# Mutating a nanobody against the CBM20 domain of rice DPE2

The target was the CBM20 domain of 4-alpha-glucanotransferase DPE2 from Oryza sativa subsp. japonica.

Target sequence: KKSLNTVTLVFKLPYYTQWGQSLLIAGSEPALGSWNVKQGLSLSPVHQGNELIWSGRVSVATGFTCQYNYYVVDDNKNVLRSESGEKRKLVLPEGVQDGDVVEIRDWWQ

Starting nanobody (VHH), numbered sequentially rather than by an antibody scheme: QLQLVESGGGLVQAGGSMRLSCAASRNVNFDGMGWHRQAPGKQRELVAKIAGGIIIYADSVKGRFTISRDNTKNTVYLQMNSLKVEDTAVYYCAAEYDGGRISYWGQGTQVTVSS

Structure prediction before any mutation:
């Protein structure tokens, strides 16, 4: 399938969770649920050495910008914990084109 | 698609030398560029990085490997001397933006050091 003017974002966040908890991203754009946590991007955990890394992928338009945050949720996507402070901002670098993959590493705030 | 294109990998005898190159397929003003490696069954680890005028080496390669960057071509090089069997890995080029928060990765090039 031909995807015109799209970029794949790969988010990565180290975060230790208790059983029954998971991470997701909600953000300003439809691709991130338009701030509706139940429509956000669910992340998957991977153990890497002594770290638990939560990762997720989403395809977005070239030129994508957004605000977003990470949320700890239960199995029903009820918010158990949310990040504090200002919403995160993502602006892709100039020159990112159709088909590029961009990895974003964040830390819980 | 932006690609970081690695070249120079292959087979080499222990004690030997090898030079890796990595070029971005487009001019993108990266804040930094560097090399990571992943041996079978191990996690990917930093080897060397140039960012913001600072050069960082993993302890295991200090004194043996030298990283350099051609700022005008978005190209980074890794000169590997005194190679050991333990240096056997897939070497990945990485380019960084936004203080390292945003990164691009190459497909990797195999380096195999035989005893």
């Amino acid at each position: 399938k031909k995807s015109l003017n799209t970029v794949t974002l790969v988010f990565k966040l180290p975060y230790y969770t208790q059983w029954g908890q998971s991470l997701l991203i909600a953000g300003s754009e439809p691709a991130l649920g338009s701030w509706n946590v139940k429509q956000g991007l669910s992340l998957s955990p991977v153990h890497q050495g002594n770290e638990l890394i939560w990762s997720g992928r989403v395809s977005v338009a070239t030129g994508f910008t957004c605000q977003y945050n990470y949320y700890v949720v239960d199995d029903n996507k009820n918010v158990l914990r949310s990040e504090s402070g200002e919403k995160r901002k993502l602006v892709l670098p100039e020159g990112v084109q159709d088909g590029d993959v961009v990895e974003i590493r964040d830390w819980w705030q | 698609q932006l690609q970081l294109v690695e070249s120079g990998g292959g087979l080499v005898q222990a004690g030997g030398s090898m030079r890796l190159s990595c070029a971005a397929s487009r001019n993108v003003n990266f804040d930094g560029m560097g090399w990571h490696r992943q041996a079978p069954g191990k996690q990917r680890e930093l080897v060397a990085k140039i960012a913001g005028g600072i050069i960082i080496y993993a302890d295991s390669v200090k004194g043996r490997f030298t990283i350099s960057r051609d700022n005008t071509k978005n190209t980074v090089y890794l000169q590997m001397n005194s190679l050991k069997v333990e240096d056997t890995a897939v070497y990945y080029c990485a380019a960084e933006y936004d203080g390292g928060r945003i990164s691009y990765w190459g497909q990797g090039t195999q380096v195999t050091v035989s005893s």

All structures and binding effects described here were computed, not measured.

Trial 1. It would seem that valine in place of Ile102, in the binder's CDR3, left predicted affinity about where it was. The mutation shortened a branched hydrophobic side chain by one carbon. Neither version could be placed reliably on the target, and the starting design remained the parent.

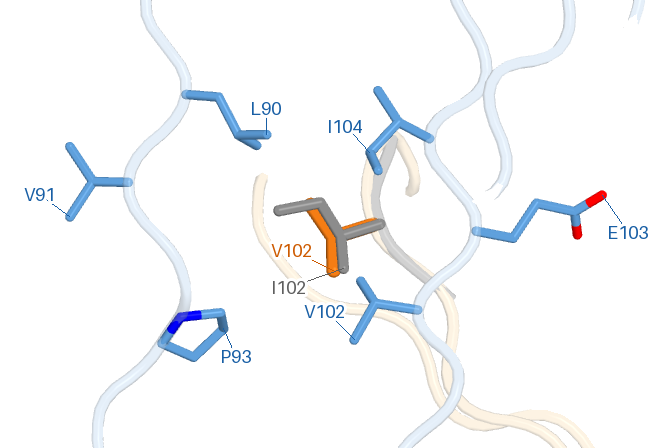
Valine in place of binder Ile102 near target Leu90, Pro93 and Val102, with the old side chain gray, the new one orange and target residues blue. These views use one predicted model apiece and draw its polar contacts as dashes; the text counts only contacts that most of the models share.

Trial 2. Glutamate in place of Ala51, in CDR2, was a predicted regression from the parent. It added bulk and negative charge, but with both binding modes uncertain, no contact could account for the loss.

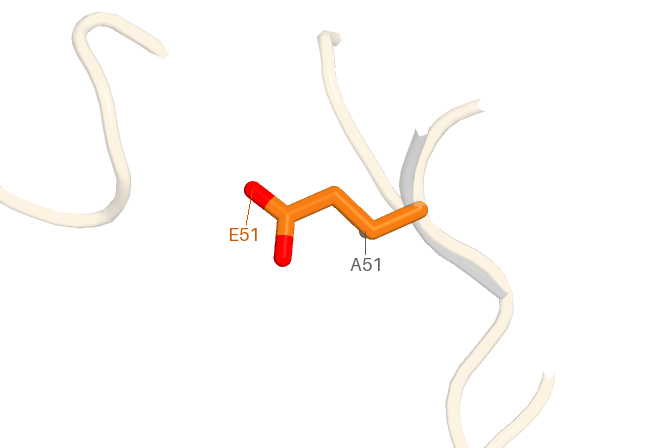
Glutamate in place of binder Ala51, with the old binder overlaid on the new pose and no target residue near enough to draw.

Trial 3. With methionine in place of Arg101 and lysine in place of Ile102, both in CDR3, the modelled association seemed to deteriorate. The pair moved a positive charge one position along the loop. The docking stayed uncertain, and the two effects could not be separated.

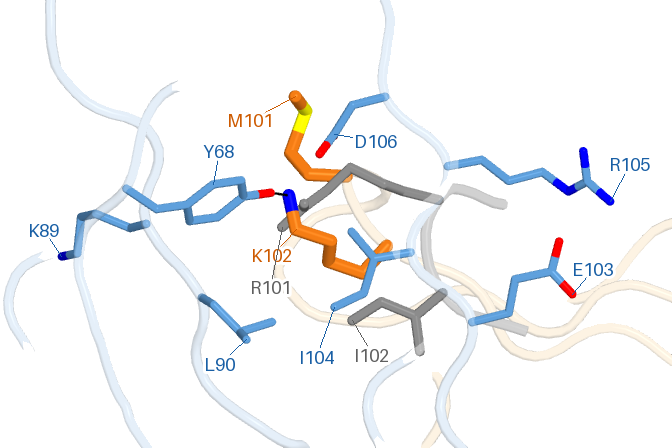
Methionine and lysine in place of binder Arg101 and Ile102, near target Tyr68, Leu90, Ile104 and Asp106.

Trial 4. Following the introduction of arginine in place of Ser103, in CDR3, the complex was predicted to be about equally stable. A long, positive side chain did not settle the binder on the target, and the parent was kept.

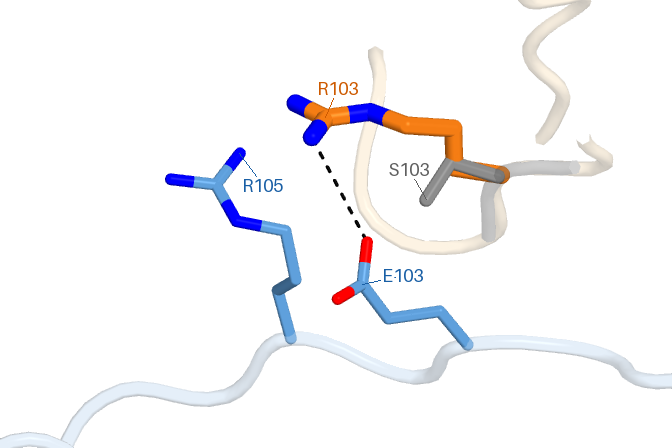
Arginine in place of binder Ser103, near target Glu103 and Arg105.

Trial 5. Tyrosine in place of Ser103 appeared to raise predicted affinity. The binder now had a credible pose, in which its Tyr103 formed a backbone-to-backbone hydrogen bond with target Glu103 and lay against target Arg105, both in a strand. Serine has the same backbone groups, so the gain probably came from the side chain, through packing or a preference for an extended conformation. This design became the parent.

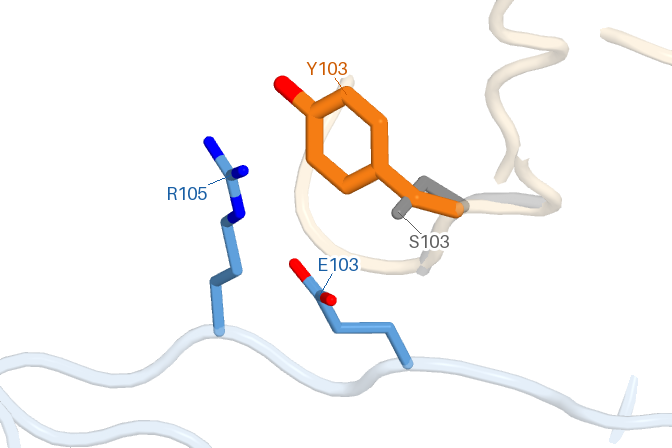
Tyrosine in place of binder Ser103, near target Glu103 and Arg105.

Trial 6. Asparagine in place of Arg26, in CDR1, together with tryptophan in place of Tyr103, was a computed step back from the parent. Binder Arg26 had held a target loop, forming a salt bridge with Asp100, hydrogen bonding to the Gly95 backbone and to Gln97, and resting against Gln97. Asparagine lacks that reach and charge, while tryptophan added bulk at the strand contact. Either mutation could explain why the pose became uncertain.

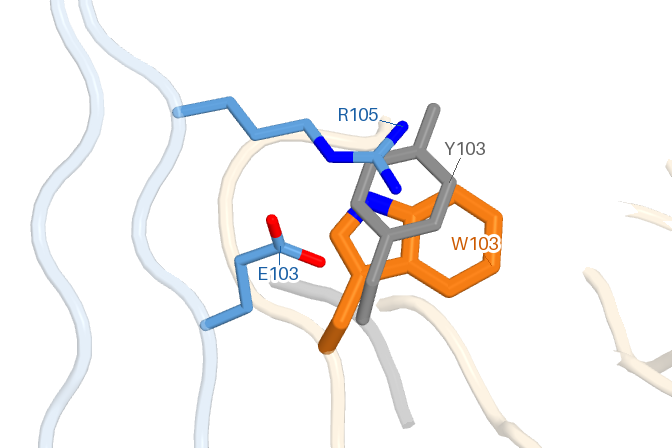
Tryptophan in place of binder Tyr103, near target Glu103 and Arg105.

Trial 7. With serine in place of Arg26 and methionine in place of Tyr104, in CDR3, predicted association weakened. Serine could not reproduce the arginine's salt bridge, and methionine removed a ring that had rested on target Asp100 and Val102. No dependable pose remained, though neither mutation could be blamed individually.

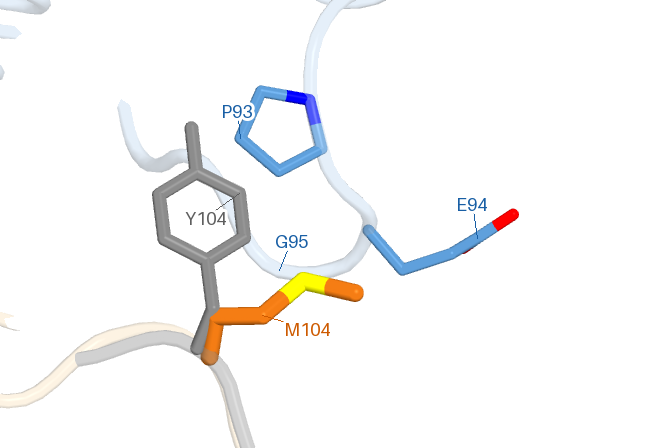
Methionine in place of binder Tyr104, with the old binder overlaid on the new pose, near target Pro93, Glu94 and Gly95.

Trial 8. Following a mutation to lysine in place of Ile102, the modelled complex was less stable. The isoleucine had packed against target Pro93, whereas the lysine variant had no well-defined placement. A charged side chain presumably suited this nonpolar surface poorly.

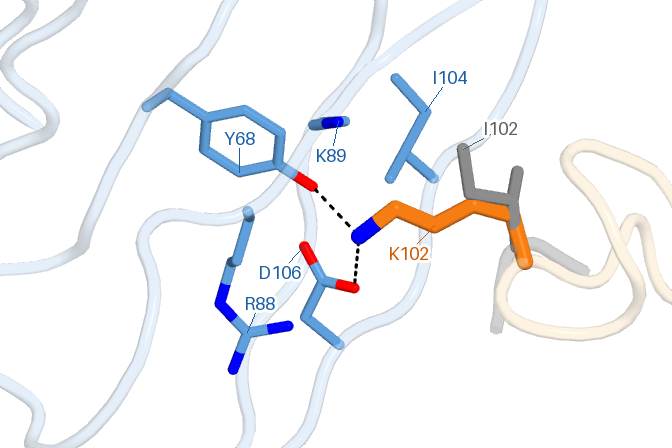
Lysine in place of binder Ile102, with the old binder overlaid on the new pose, near target Tyr68, Lys89 and Ile104.

Trial 9. It would seem that alanine in place of Val28, in CDR1, and leucine in place of Ile102 left predicted affinity much higher. Where binder Ile102 had reached only target Pro93, leucine also met Leu90, Val102 and Ile104, covering a hydrophobic patch. Binder Ala28 settled against target Gly95, which valine had only grazed. Elsewhere, binder Tyr97 gained contact with target Val96, and binder Tyr104 a hydrogen bond to target Asp100. This trial alone could not divide the credit, and both mutations passed into the new parent.

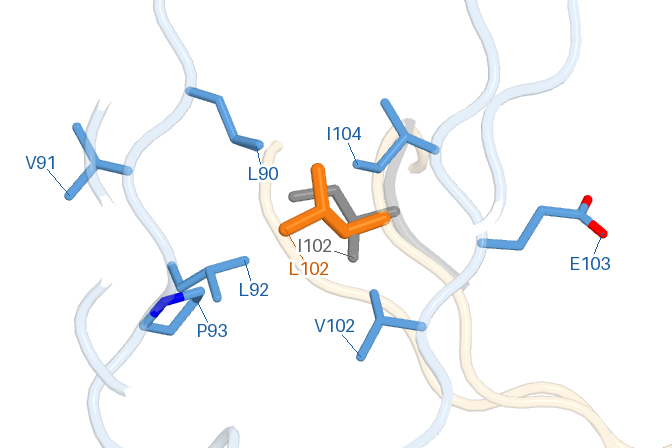
Leucine in place of binder Ile102, near target Leu90, Pro93, Val102 and Ile104.

Trial 10. Alanine in place of Leu102 was a large predicted regression from the parent. A lone methyl group could hardly span the patch that leucine had covered, and the binder lost its defined pose. This suggested that burying the patch was central to the interface.

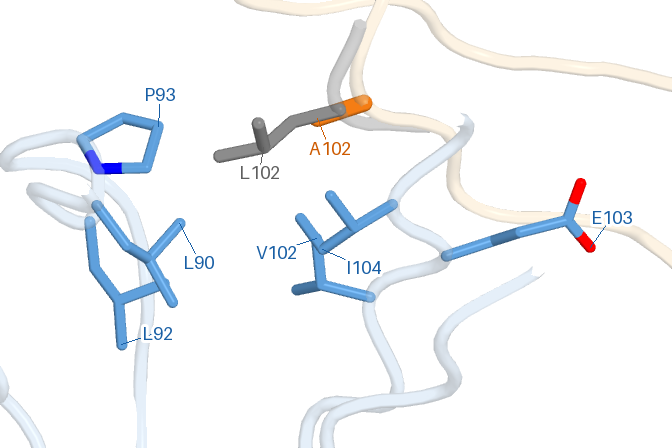
Alanine in place of binder Leu102, near target Leu90, Pro93, Val102 and Ile104.

Trial 11. With leucine in place of Tyr97 and isoleucine in place of Leu102, both in CDR3, the computed association seemed to deteriorate. Binder Leu97 still met target Pro93 but no longer Val96, while binder Ile102 kept the hydrophobic patch except for target Leu90. Binder Arg26 also lost its hydrogen bond to target Gln97. Thinner packing at either mutated position may have contributed.

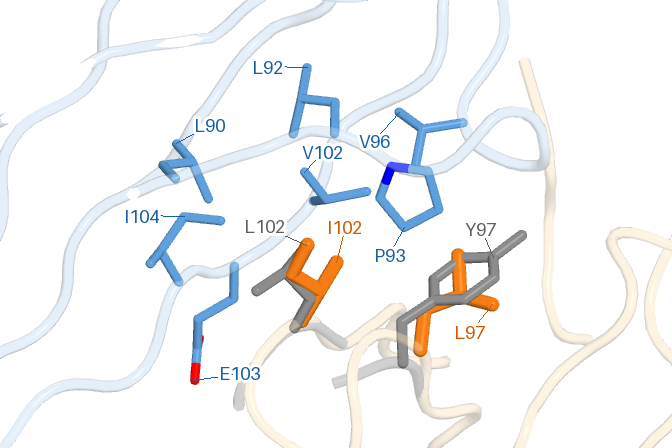
Leucine and isoleucine in place of binder Tyr97 and Leu102, near target Leu90, Pro93 and Val96.

Trial 12. Following the introduction of isoleucine in place of Leu102 alone, the complex was predicted to be far less stable. The pose shifted, and isoleucine left the patch, merely brushing target Glu103. Binder Ala28 came away from target Gly95, and the framework contacts rearranged. Since the two side chains are isomers, shape apparently mattered, with leucine branching farther from the backbone. This pointed to Leu102 as the main source of the gain in trial 9, although the contacts did not explain why isoleucine was less disruptive alongside Leu97.

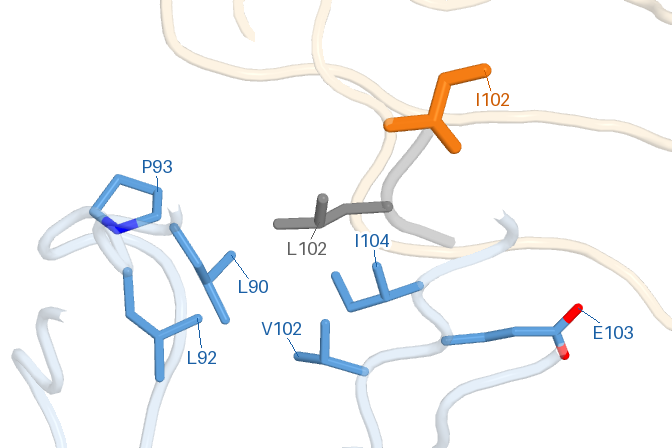
Isoleucine in place of binder Leu102, near target Leu90, Pro93 and Glu103.

Trial 13. Asparagine in place of Arg26, with lysine in place of Tyr103, appeared to leave predicted affinity much lower. The binder could no longer be placed with confidence. Asparagine gave up the salt bridge to target Asp100, and lysine may have been repelled by target Arg105, but their separate costs were unknown.

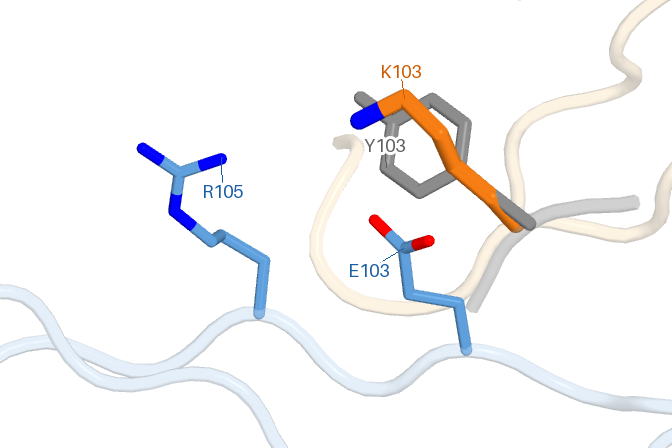
Lysine in place of binder Tyr103, near target Glu103 and Arg105.

Trial 14. Leucine in place of Tyr103 was a predicted improvement on the parent. Like tyrosine, it made the main-chain hydrogen bond with target Glu103 and leaned on target Arg105, so the contacts did not explain the gain. An aromatic ring was evidently unnecessary there, and this design became the parent.

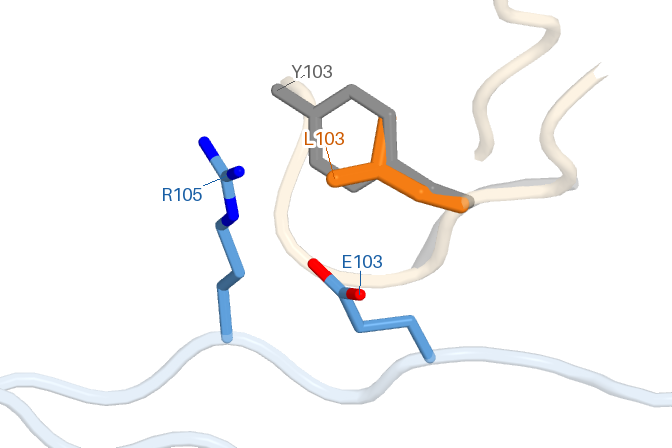
Leucine in place of binder Tyr103, near target Glu103 and Arg105.

Trial 15. With phenylalanine in place of Tyr104, the modelled association seemed to hold. Removing the hydroxyl cost the hydrogen bond to target Asp100, but the ring stayed against Asp100 and Val102 and also reached target Val96 and Val101. Binder Leu102 lost touch with target Ile104. The gains and losses plausibly cancelled, and the parent kept its tyrosine.

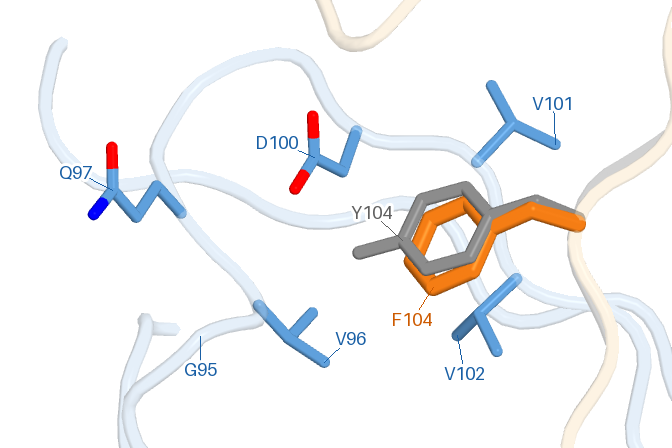
Phenylalanine in place of binder Tyr104, near target Val96, Asp100, Val101 and Val102.

Trial 16. Following a mutation to lysine in place of Tyr104, the computed complex was far less stable. Lysine might have paired with target Asp100, but it only skimmed Val101. Binder Gln1 and Ala28 lost their packing on the target loop, and Arg26 its hydrogen bond to target Gln97. A new hydrogen bond from binder Gln43 to target Glu51 did not compensate. The ring had probably helped seat the surrounding contacts.

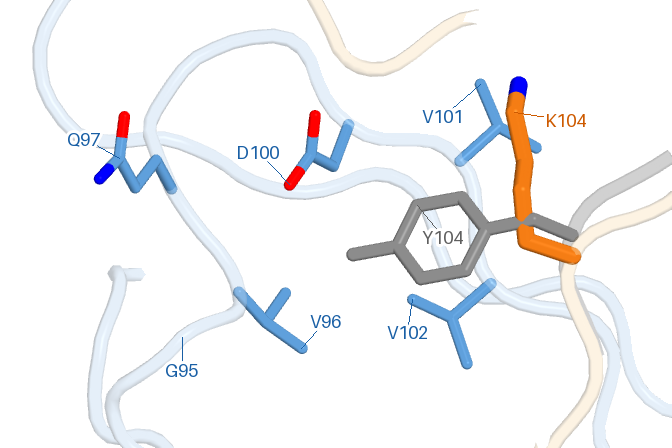
Lysine in place of binder Tyr104, near target Asp100, Val101 and Val102.

Trial 17. It would seem that aspartate in place of Tyr104 left predicted affinity much lower. No reliable pose survived. Repulsion from target Asp100 may have contributed, but because both charges fared badly while phenylalanine was tolerated, lost ring packing was the simpler inference.

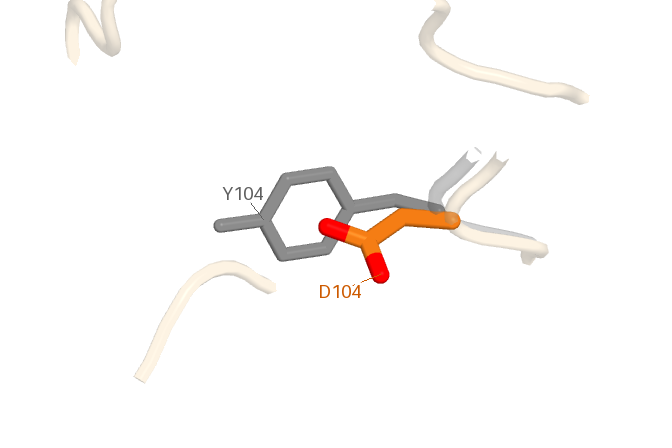
Aspartate in place of binder Tyr104, with the old binder overlaid on the new pose and no target residue near enough to draw.

Trial 18. Phenylalanine in place of Arg26, with tyrosine in place of Arg101, was a large computed regression from the parent. Binder Arg101 had formed a salt bridge with target Asp106, hydrogen bonds to Tyr68 and the Lys89 backbone, and a main-chain pairing with Arg105. Neutral rings could replace neither arginine's salt bridge, which may explain why the pose became uncertain, though neither mutation was tested alone.

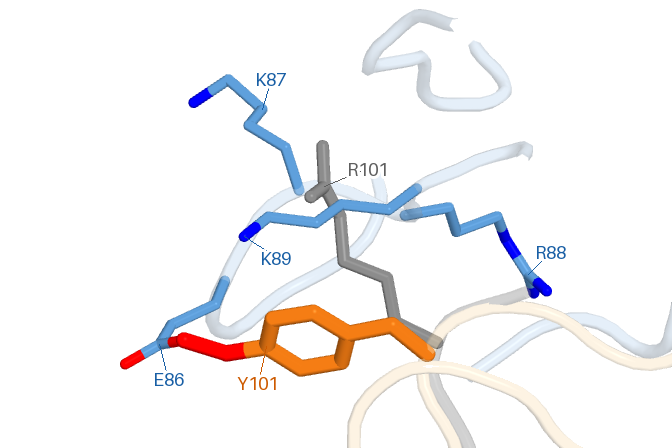
Tyrosine in place of binder Arg101, with the old binder overlaid on the new pose, near target Glu86, Lys87, Arg88 and Lys89.

The best design was that of trial 14, carrying alanine in place of Val28, leucine in place of Ile102 and leucine in place of Ser103. It was predicted to bind far better than the start, through a confidently modelled interface.

Final sequence: QLQLVESGGGLVQAGGSMRLSCAASRNANFDGMGWHRQAPGKQRELVAKIAGGIIIYADSVKGRFTISRDNTKNTVYLQMNSLKVEDTAVYYCAAEYDGGRLLYWGQGTQVTVSS

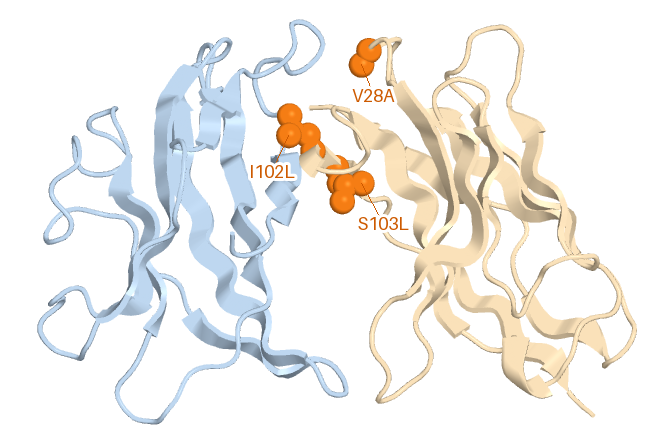
The final complex, with the target pale blue, the binder pale orange and the side chains of binder Ala28, Leu102 and Leu103 as orange spheres.

The predictions favored a binder whose CDR3 paired its backbone with the target strand at Glu103 and Arg105 while covering the adjacent hydrophobic patch. The clearest preferences were leucine at binder position 102, against target Leu90, Pro93, Val102 and Ile104, and tyrosine or phenylalanine at binder position 104, against target Asp100 and Val102. At binder position 103, leucine did best, followed by tyrosine.

Around this core, the favored design had Arg26 and Arg101 paired with target Asp100 and Asp106, Tyr97 on target Pro93 and Val96, and a small Ala28 against target Gly95. These binder positions were only ever mutated alongside others, so their individual needs were less certain. The predictions disfavored alanine, isoleucine or lysine at binder position 102, either charge at 104, and every combination that removed Arg26 or Arg101.